User: The target is a GPW/gp25 family protein from Geobacteraceae.
Target sequence: MTIRTDSITSAEWSPKVGSPGEVVEDLADIDQCIGIILTTRPGSDPHRPLFGCDAWRYLDAPASVAIPNIVREVVDAVEMWEPRIDLVRVVPAVSGGQVTISIEWKLKVDEKAASTSEVKLVRPA
Starting binder sequence: SSEKEKRKLKHLENAMEDVELIKKNMKALKKVLKSDDIEKKEKEEKKEQILTLIYGNTANFPWHMEKIAQ

Predicted complex (target, then binder):
């Protein structure tokens, strides 16, 4: 997994403040949360039945159909479940029958703090 | 509000970058399509990879424009 970051001054989901060491931990936490959102199917967690992302539904479709639908589903899910960030771009890539999604994002509290998360989608068993 | 307009400007900037990525990847695809010195299997793999990027770049532009229109 590759994470790109720019310098940032705060990273906590709080309008206030974080220290530089806490900023690094928050970026990693957000990266992990994005991964969980994208790899969880709605309904698979009975305590949070709406949580997750439906991008998995399109893994078997041709790229011309799959890619636009994956982008839409990822944007919708991340905006719903990860409120600390603004999305910049969602880039799916197909290689060897796998789909890897690159998600570029910025912290809402500090727009100069940007990162990229990479998430692999797995086909249903 | 001023914050709403700032967010719309960021979406516009992101959409403008999507256009540049589309142009870059279309040039790369054109180069692959014109190439005669690449093994046929490798050429098809490169075509598929670049097309996937173009589909993704193209899919990102509309949702940024939607945010601007709101």
């Amino acid at each position: 997994m590759t994470i790109r970051t720019d310098s940032i001054t705060s990273a906590e989901w709080s309008p206030k403040v974080g220290s530089p060491g806490e900023v690094v931990e928050d970026l990693a936490d957000i990266d992990q949360c994005i991964g969980i959102i994208l790899t969880t199917r709605p309904g698979s967690d009975p305590h949070r039945p709406l949580f997750g992302c439906d991008a998995w539904r399109y893994l078997d479709a041709p790229a011309s159909v799959a890619i636009p639908n994956i982008v839409r589903e990822v944007v919708d899910a991340v905006e719903m479940w990860e409120p600390r960030i603004d999305l910049v771009r969602v880039v799916p890539a197909v290689s060897g029958g796998q789909v890897t999604i690159s998600i570029e994002w910025k912290l809402k509290v500090d727009e100069k703090a940007a990162s990229t998360s990479e998430v692999k989608l797995v086909r249903p068993a | 509000s001023s914050e709403k307009e700032k967010r719309k400007l960021k979406h516009l900037e992101n959409a403008m970058e999507d256009v540049e990525l589309i142009k870059k990847n279309m040039k790369a695809l054109k180069k692959v399509l014109k190439s005669d010195d690449i093994e046929k299997k490798e050429k098809e793999e490169k075509k598929e990879q670049i097309l996937t990027l173009i589909y993704g770049n193209t899919a990102n532009f509309p949702w940024h424009m939607e945010k601007i229109a709101q």
Everything said here about structure and binding is computed by a structure prediction model, not measured, and may not hold for real molecules. The first candidate puts alanine in place of Leu53, in the binder's helix 2. I'm tempted to drop it from the panel. Would that mean missing a better binder?

Advisor: Yes, keep it; it is predicted to bind better, and it becomes the best design so far. Leu53 only grazes the target's Val91, and Ala53 doesn't touch the target at all. Next to it, the binder's Thr52 gains contact with the target's Val94, while the binder's Glu17 loses its salt bridge with the target's Arg89. Perhaps a smaller residue 53 leaves its neighbours more room to settle.

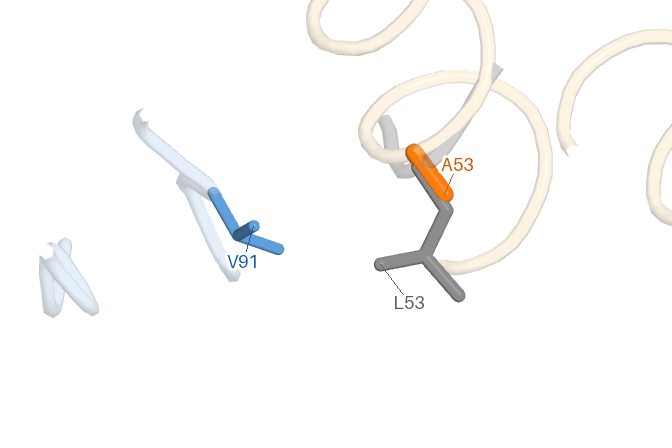
Close-up of alanine in place of Leu53, with the old side chain in gray, the new one in orange and the target's Val91 in blue. Dashes in these pictures mark polar contacts in a single prediction; a bond that most other predictions lack is treated as absent in the text.

User: Next is methionine in place of Ala59, also in helix 2. How is binding affected?

Advisor: Very negatively, according to the prediction, so Ala59 stays. Ala59 sits against the target's Pro68 and Val71. Met59 keeps both contacts and adds the target's Arg72, yet the candidate falls far behind. The likely problem is size: a long side chain seems to have too little space where alanine fits.

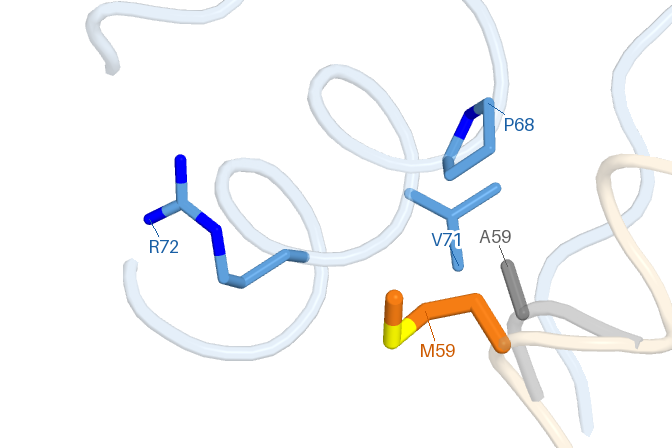
Close-up of methionine in place of Ala59, near the target's Pro68, Val71 and Arg72.

User: Does phenylalanine in place of Thr52 strengthen or weaken the complex with the target?

Advisor: It is predicted to weaken it, so Thr52 stays. Thr52 touches the target's Ile67, Ala93 and Val94. Phe52 keeps those and also reaches the target's Ala63 and Pro92, and the salt bridge between the binder's Glu17 and the target's Arg89 returns. More contact doesn't bring better binding here, possibly because the ring is too bulky for the spot.

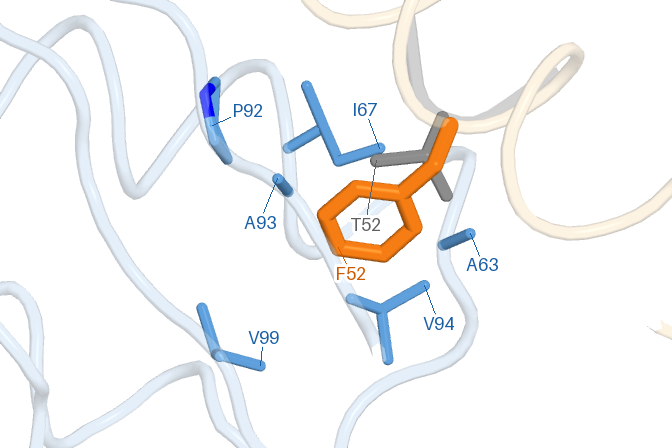
Close-up of phenylalanine in place of Thr52, with target residues including Ala63, Ile67, Pro92, Ala93 and Val94.

User: Would tyrosine in place of Trp63, further along helix 2, be a gain or a loss for binding, in your view?

Advisor: Seemingly a loss, by the prediction, and Trp63 is kept. Trp63 lies against the target's Val75 and Leu87, both greasy. Tyr63 still meets them, and it adds contact and a hydrogen bond with the target's Glu79. That new bond doesn't appear to repay what goes missing; the smaller, more polar ring probably covers the greasy surface less well.

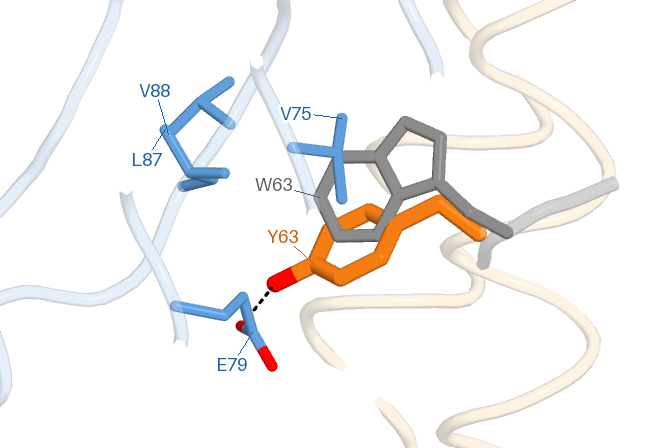
Close-up of tyrosine in place of Trp63, with the target's Val75, Glu79, Leu87 and Val88.

User: Back to position 59. If threonine in place of Ala59 were the only difference from the best design so far, would binding remain the same?

Advisor: Yes, it is expected to remain about the same, so the best design so far keeps Ala59. Thr59 touches the same target residues as alanine, Pro68 and Val71. Nearby, the binder's Thr52, Tyr55 and Trp63 pick up contacts with the target's Pro92, Pro68 and Glu79 respectively, without a predicted benefit. Threonine is only a little larger than alanine, which may be why it is tolerated.

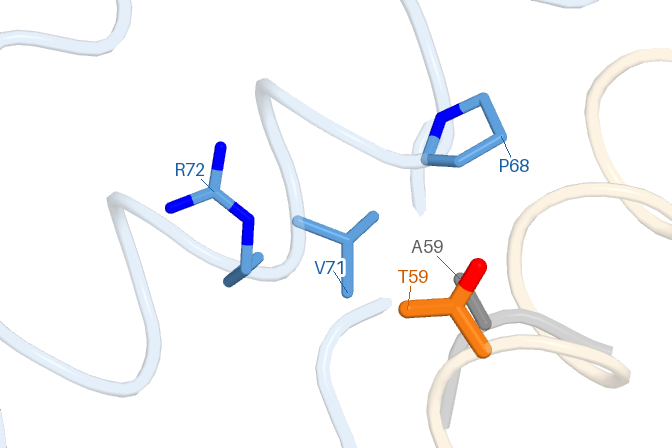
Close-up of threonine in place of Ala59, near the target's Pro68, Val71 and Arg72.

User: The next candidate has two edits: tryptophan in place of Glu17, in helix 1, and phenylalanine in place of Asn60, in helix 2. I'm tempted to drop it. Would I miss a better binder?

Advisor: No, drop it; predicted binding declines sharply. Trp17 still rests on the target's Arg89, as Glu17 does. Asn60 touches the target's Arg89 and Val90, and its side chain hydrogen-bonds to the backbone of Val90. Phe60 spreads over more of the target, including Val71, Val75 and Val88, but cannot make that bond. The binder's Asn14 also loses its backbone hydrogen bond to Arg89. The missing polar contacts may explain the drop, though the pair doesn't show which edit is to blame.

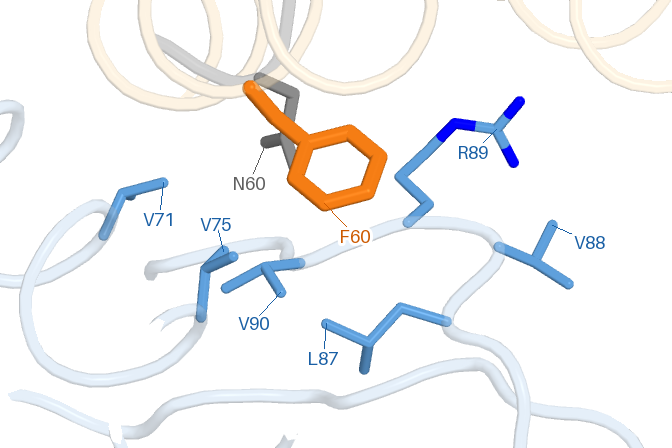
Close-up of phenylalanine in place of Asn60, with target residues including Val71, Val75, Val88, Arg89 and Val90.

User: How is binding affected by asparagine in place of Arg7, near the start of helix 1?

Advisor: It isn't, really, as far as the prediction goes, and Arg7 stays. In the best design so far, Arg7 forms a salt bridge with the target's Asp86; Asn7, which has no charge, makes no lasting contact. This charge pair seems to add little, perhaps because water competes for both partners.

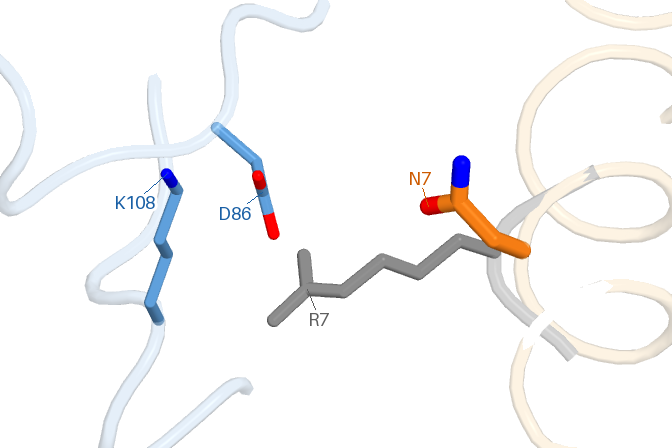
Close-up of asparagine in place of Arg7, with the target's Asp86 and Lys108.

User: Does isoleucine in place of Leu21, in helix 1, strengthen or weaken the complex?

Advisor: It is predicted to weaken it, so Leu21 stays. Both side chains lie against the target's Arg89, and they are equally greasy and alike in size. What changes is elsewhere: the binder's Thr52 loses its contacts with the target's Ala93 and Val94. Why an edit at position 21 would do that isn't clear from the contacts.

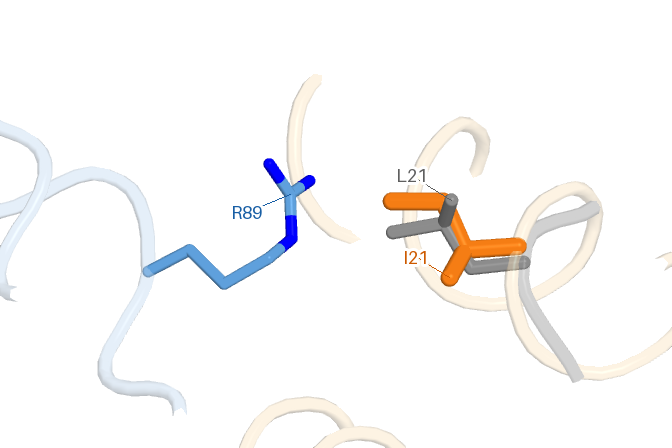
Close-up of isoleucine in place of Leu21, beside the target's Arg89.

User: Now a pair in helix 2: isoleucine in place of Thr52 and alanine in place of Gly56. A gain or a loss, in your view?

Advisor: Seemingly a gain: binding is predicted to improve, and both edits are carried forward. Ile52 keeps the target's Ile67 and Val94 but gives up Ala93. Gly56 has only passing contact with the target, while Ala56 settles against Val91. The binder's Gln49 also gains a side-chain hydrogen bond to the backbone of the target's Val94. Isoleucine is greasier than threonine, and alanine suits a helix better than glycine, so either edit could help; the pair can't separate them.

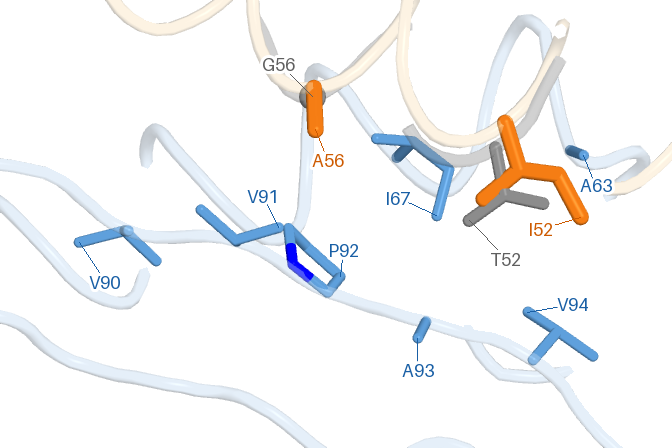
Close-up of isoleucine in place of Thr52 and alanine in place of Gly56, with target residues including Ile67, Val91 and Val94.

User: If glutamate in place of Lys4, near the binder's start, were the only difference from the best design so far, would binding stay the same?

Advisor: Yes, about the same, by the prediction, and Lys4 is retained. Neither residue has a lasting contact with the target. The edit reverses a charge, but apparently too far from the interface to matter.

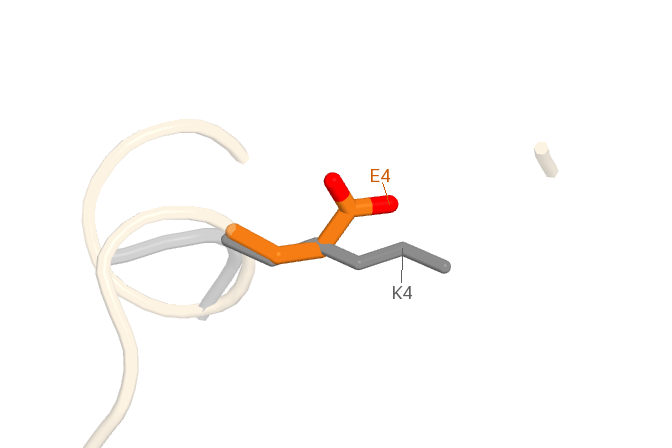
Close-up of glutamate in place of Lys4, with no target residue close enough to be drawn.

User: Arginine in place of Pro62, in helix 2, also looks remote from the target. Should I drop it, or would that lose a better binder?

Advisor: Keep it; it is predicted to bind better and becomes the best design so far. Neither Pro62 nor Arg62 makes a lasting contact with the target, so the contacts don't explain the gain. One plausible reason lies within the binder: proline disrupts helices, whereas arginine fits them well, so helix 2 may hold its shape better.

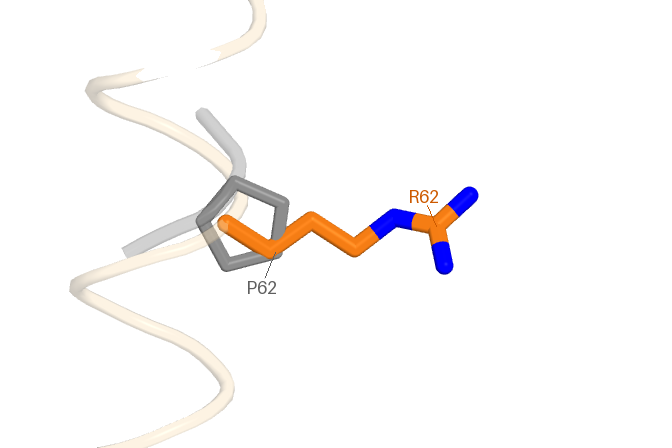
Close-up of arginine in place of Pro62, with no target residue close enough to be drawn.

User: How is binding affected by leucine in place of Ala56?

Advisor: Very negatively, the prediction says, so Ala56 stays. Leu56 still meets the target's Val91, and the binder's Trp63 gains Val71. Against that, the binder loses Asn14's backbone hydrogen bond to Arg89, Leu21's contact with Arg89, and Gln49's hydrogen bond to the backbone of Val94. The larger side chain probably pushes the surrounding interface out of place.

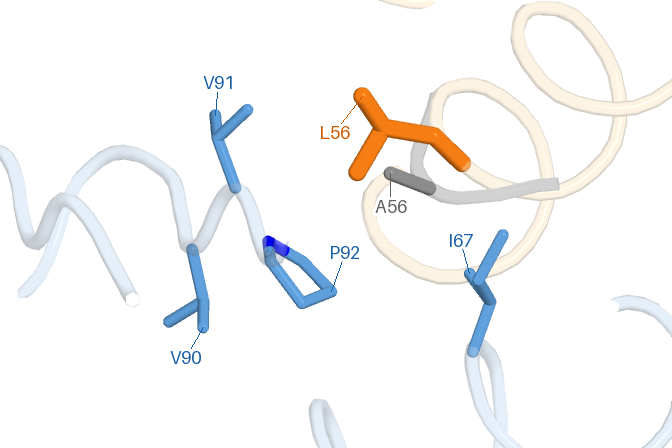
Close-up of leucine in place of Ala56, with the target's Ile67, Val90, Val91 and Pro92.

User: Another pair in helix 2: valine in place of Ile52 and glutamine in place of Tyr55. Does it strengthen or weaken the complex?

Advisor: It is predicted to weaken it, and neither edit is kept. Ile52 touches the target's Ala63, Ile67 and Val94; Val52 holds only Ile67. Tyr55 covers Ala63, Ser64 and Ile67; Gln55 also holds only Ile67. Gln49's bond to Val94 goes too, though Trp63 gains Val88. A smaller residue and a more polar one likely leave the greasy surface less covered, but their shares can't be told apart.

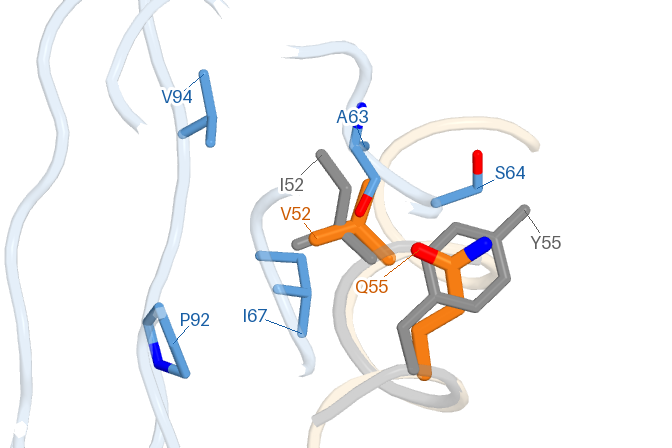
Close-up of valine in place of Ile52 and glutamine in place of Tyr55, with target residues including Ala63, Ser64, Ile67 and Val94.

User: What about glycine in place of Asn60 together with histidine in place of Lys67, near the end of helix 2? Gain or loss?

Advisor: Seemingly a heavy loss, by the prediction, so Asn60 and Lys67 remain. Gly60 has no side chain to bond with the backbone of the target's Val90, and it keeps only a faint touch on Val71. His67 replaces Lys67's salt bridge to the target's Glu79 with a hydrogen bond. Trp63 gains a hydrogen bond to Glu79 and contact with Val88, to no evident benefit. Losing Asn60's polar side chain is a likely cause, but the histidine may contribute.

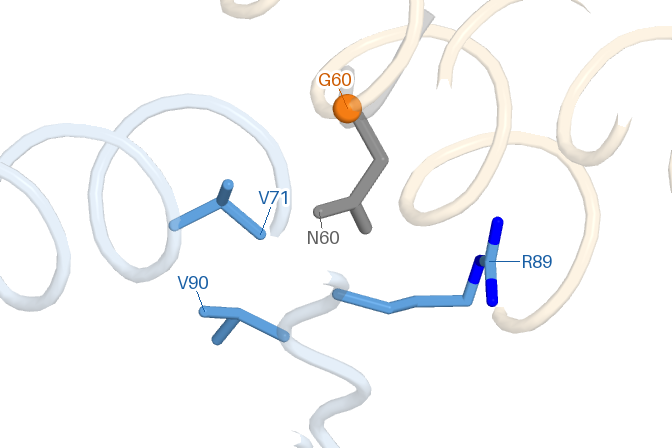
Close-up of glycine in place of Asn60, with the target's Val71, Arg89 and Val90.

User: If glutamine in place of Leu21 were the only difference from the best design so far, would binding remain the same?

Advisor: Yes, roughly the same is expected, and Leu21 stays. Leu21 rests on the target's Arg89, while Gln21 has no lasting contact. That contact therefore looks dispensable, which makes the earlier loss with isoleucine, which kept it, harder to explain.

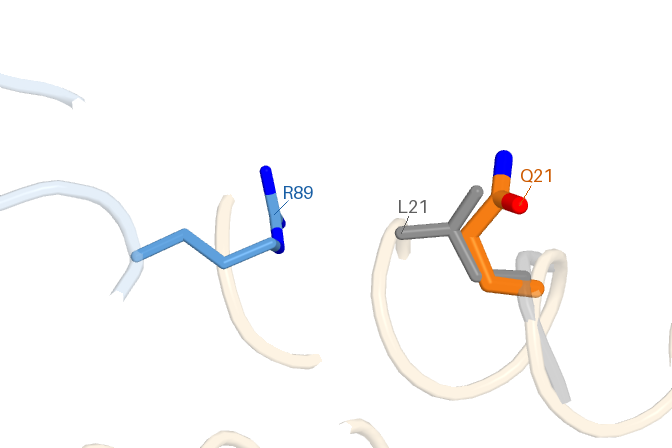
Close-up of glutamine in place of Leu21, beside the target's Arg89.

User: I'm tempted to drop glutamate in place of Ala56. Would that cost me a better binder?

Advisor: No, drop it; binding is predicted to decline. Glu56 trades the target's Val91 for Ile67 and Pro92. Gone as well are Asn14's backbone bond to Arg89, Gln49's bond to Val94 and Ile52's contact with Val94. A charged, larger side chain is probably a poor match for such greasy surroundings.

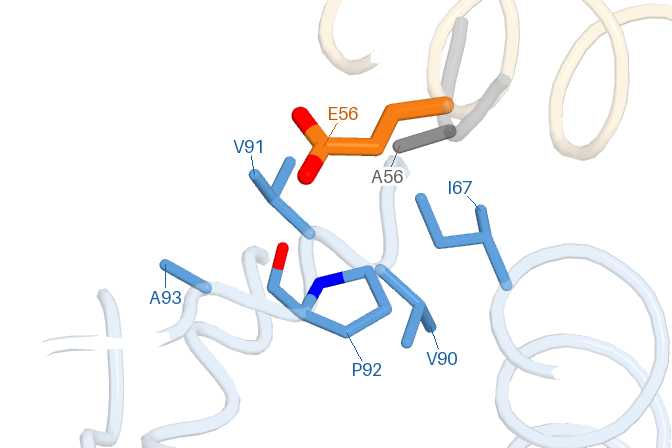
Close-up of glutamate in place of Ala56, with target residues including Ile67, Val91 and Pro92.

User: And how is binding affected by asparagine in place of Ala56 combined with valine in place of His64, both in helix 2?

Advisor: Very negatively, by the prediction, so neither is adopted. Asn56 touches the target's Ile67 and Val91. His64 lies on the target's Val88, and its side chain hydrogen-bonds to that residue's backbone; Val64 makes no lasting contact. The bonds from Asn14 and Gln49 disappear too, as does Leu21's contact. New contacts from Arg7, Trp63 and Lys67 don't compensate. Valine can't replace histidine's hydrogen bond, but the asparagine may be equally at fault.

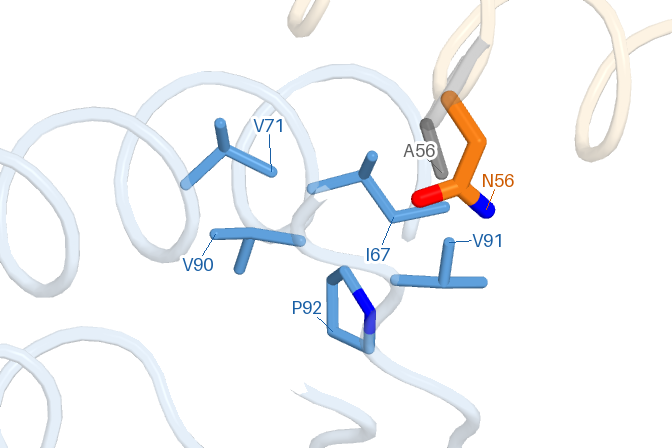
Close-up of asparagine in place of Ala56, with target residues including Ile67, Val71 and Val91.

User: Which design leads overall, then?

Advisor: The one carrying isoleucine in place of Thr52, alanine in place of Leu53, alanine in place of Gly56 and arginine in place of Pro62. It is predicted to bind far better than the starting design.
Final binder sequence: SSEKEKRKLKHLENAMEDVELIKKNMKALKKVLKSDDIEKKEKEEKKEQILIAIYANTANFRWHMEKIAQ

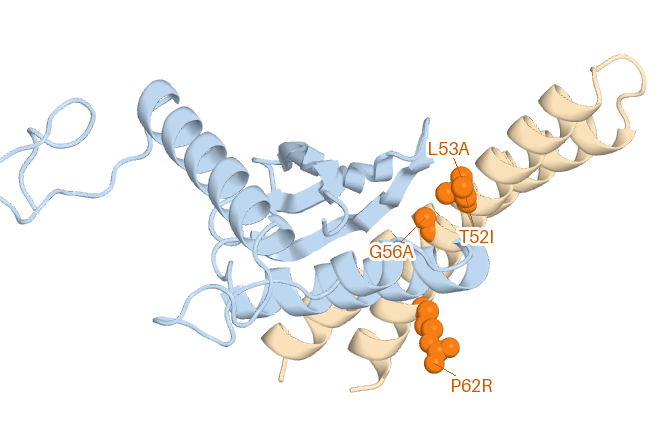
The whole final complex, with the target in pale blue, the binder in pale orange and the side chains that differ from the start as orange spheres.

User: So what does this target want from a binder?

Advisor: The predictions favor a helix that is greasy where it meets the target's Ala63 to Val75 helix and nearby strands, with small residues at the tight points and polar ones placed to bond with strand backbone.

Position 59 should stay small: alanine and threonine do equally well, methionine very badly. Position 56 favors alanine; leucine and glutamate each hurt on their own. Position 52 seems to want a mid-sized greasy residue. Phenylalanine is worse than threonine there, though isoleucine's gain came alongside Ala56. Position 63 prefers tryptophan to tyrosine.

Asn60 and His64 are worth keeping for their bonds to the backbones of Val90 and Val88, as are Tyr55 for its greasy contacts and Lys67 for its salt bridge to Glu79. These four were only changed in pairs, so the case for each is suggestive. Lys10, Asn14, Asp18 and Gln49 also make polar contacts, but no edit tests them directly.

Away from the tight points there is more freedom. Positions 4 and 7 tolerate change, and position 21 accepts glutamine but not isoleucine. Residues 53 and 62 show that a better helix residue needn't touch the target. Above all, avoid bulk at 56 and 59, and don't count added contacts as added binding.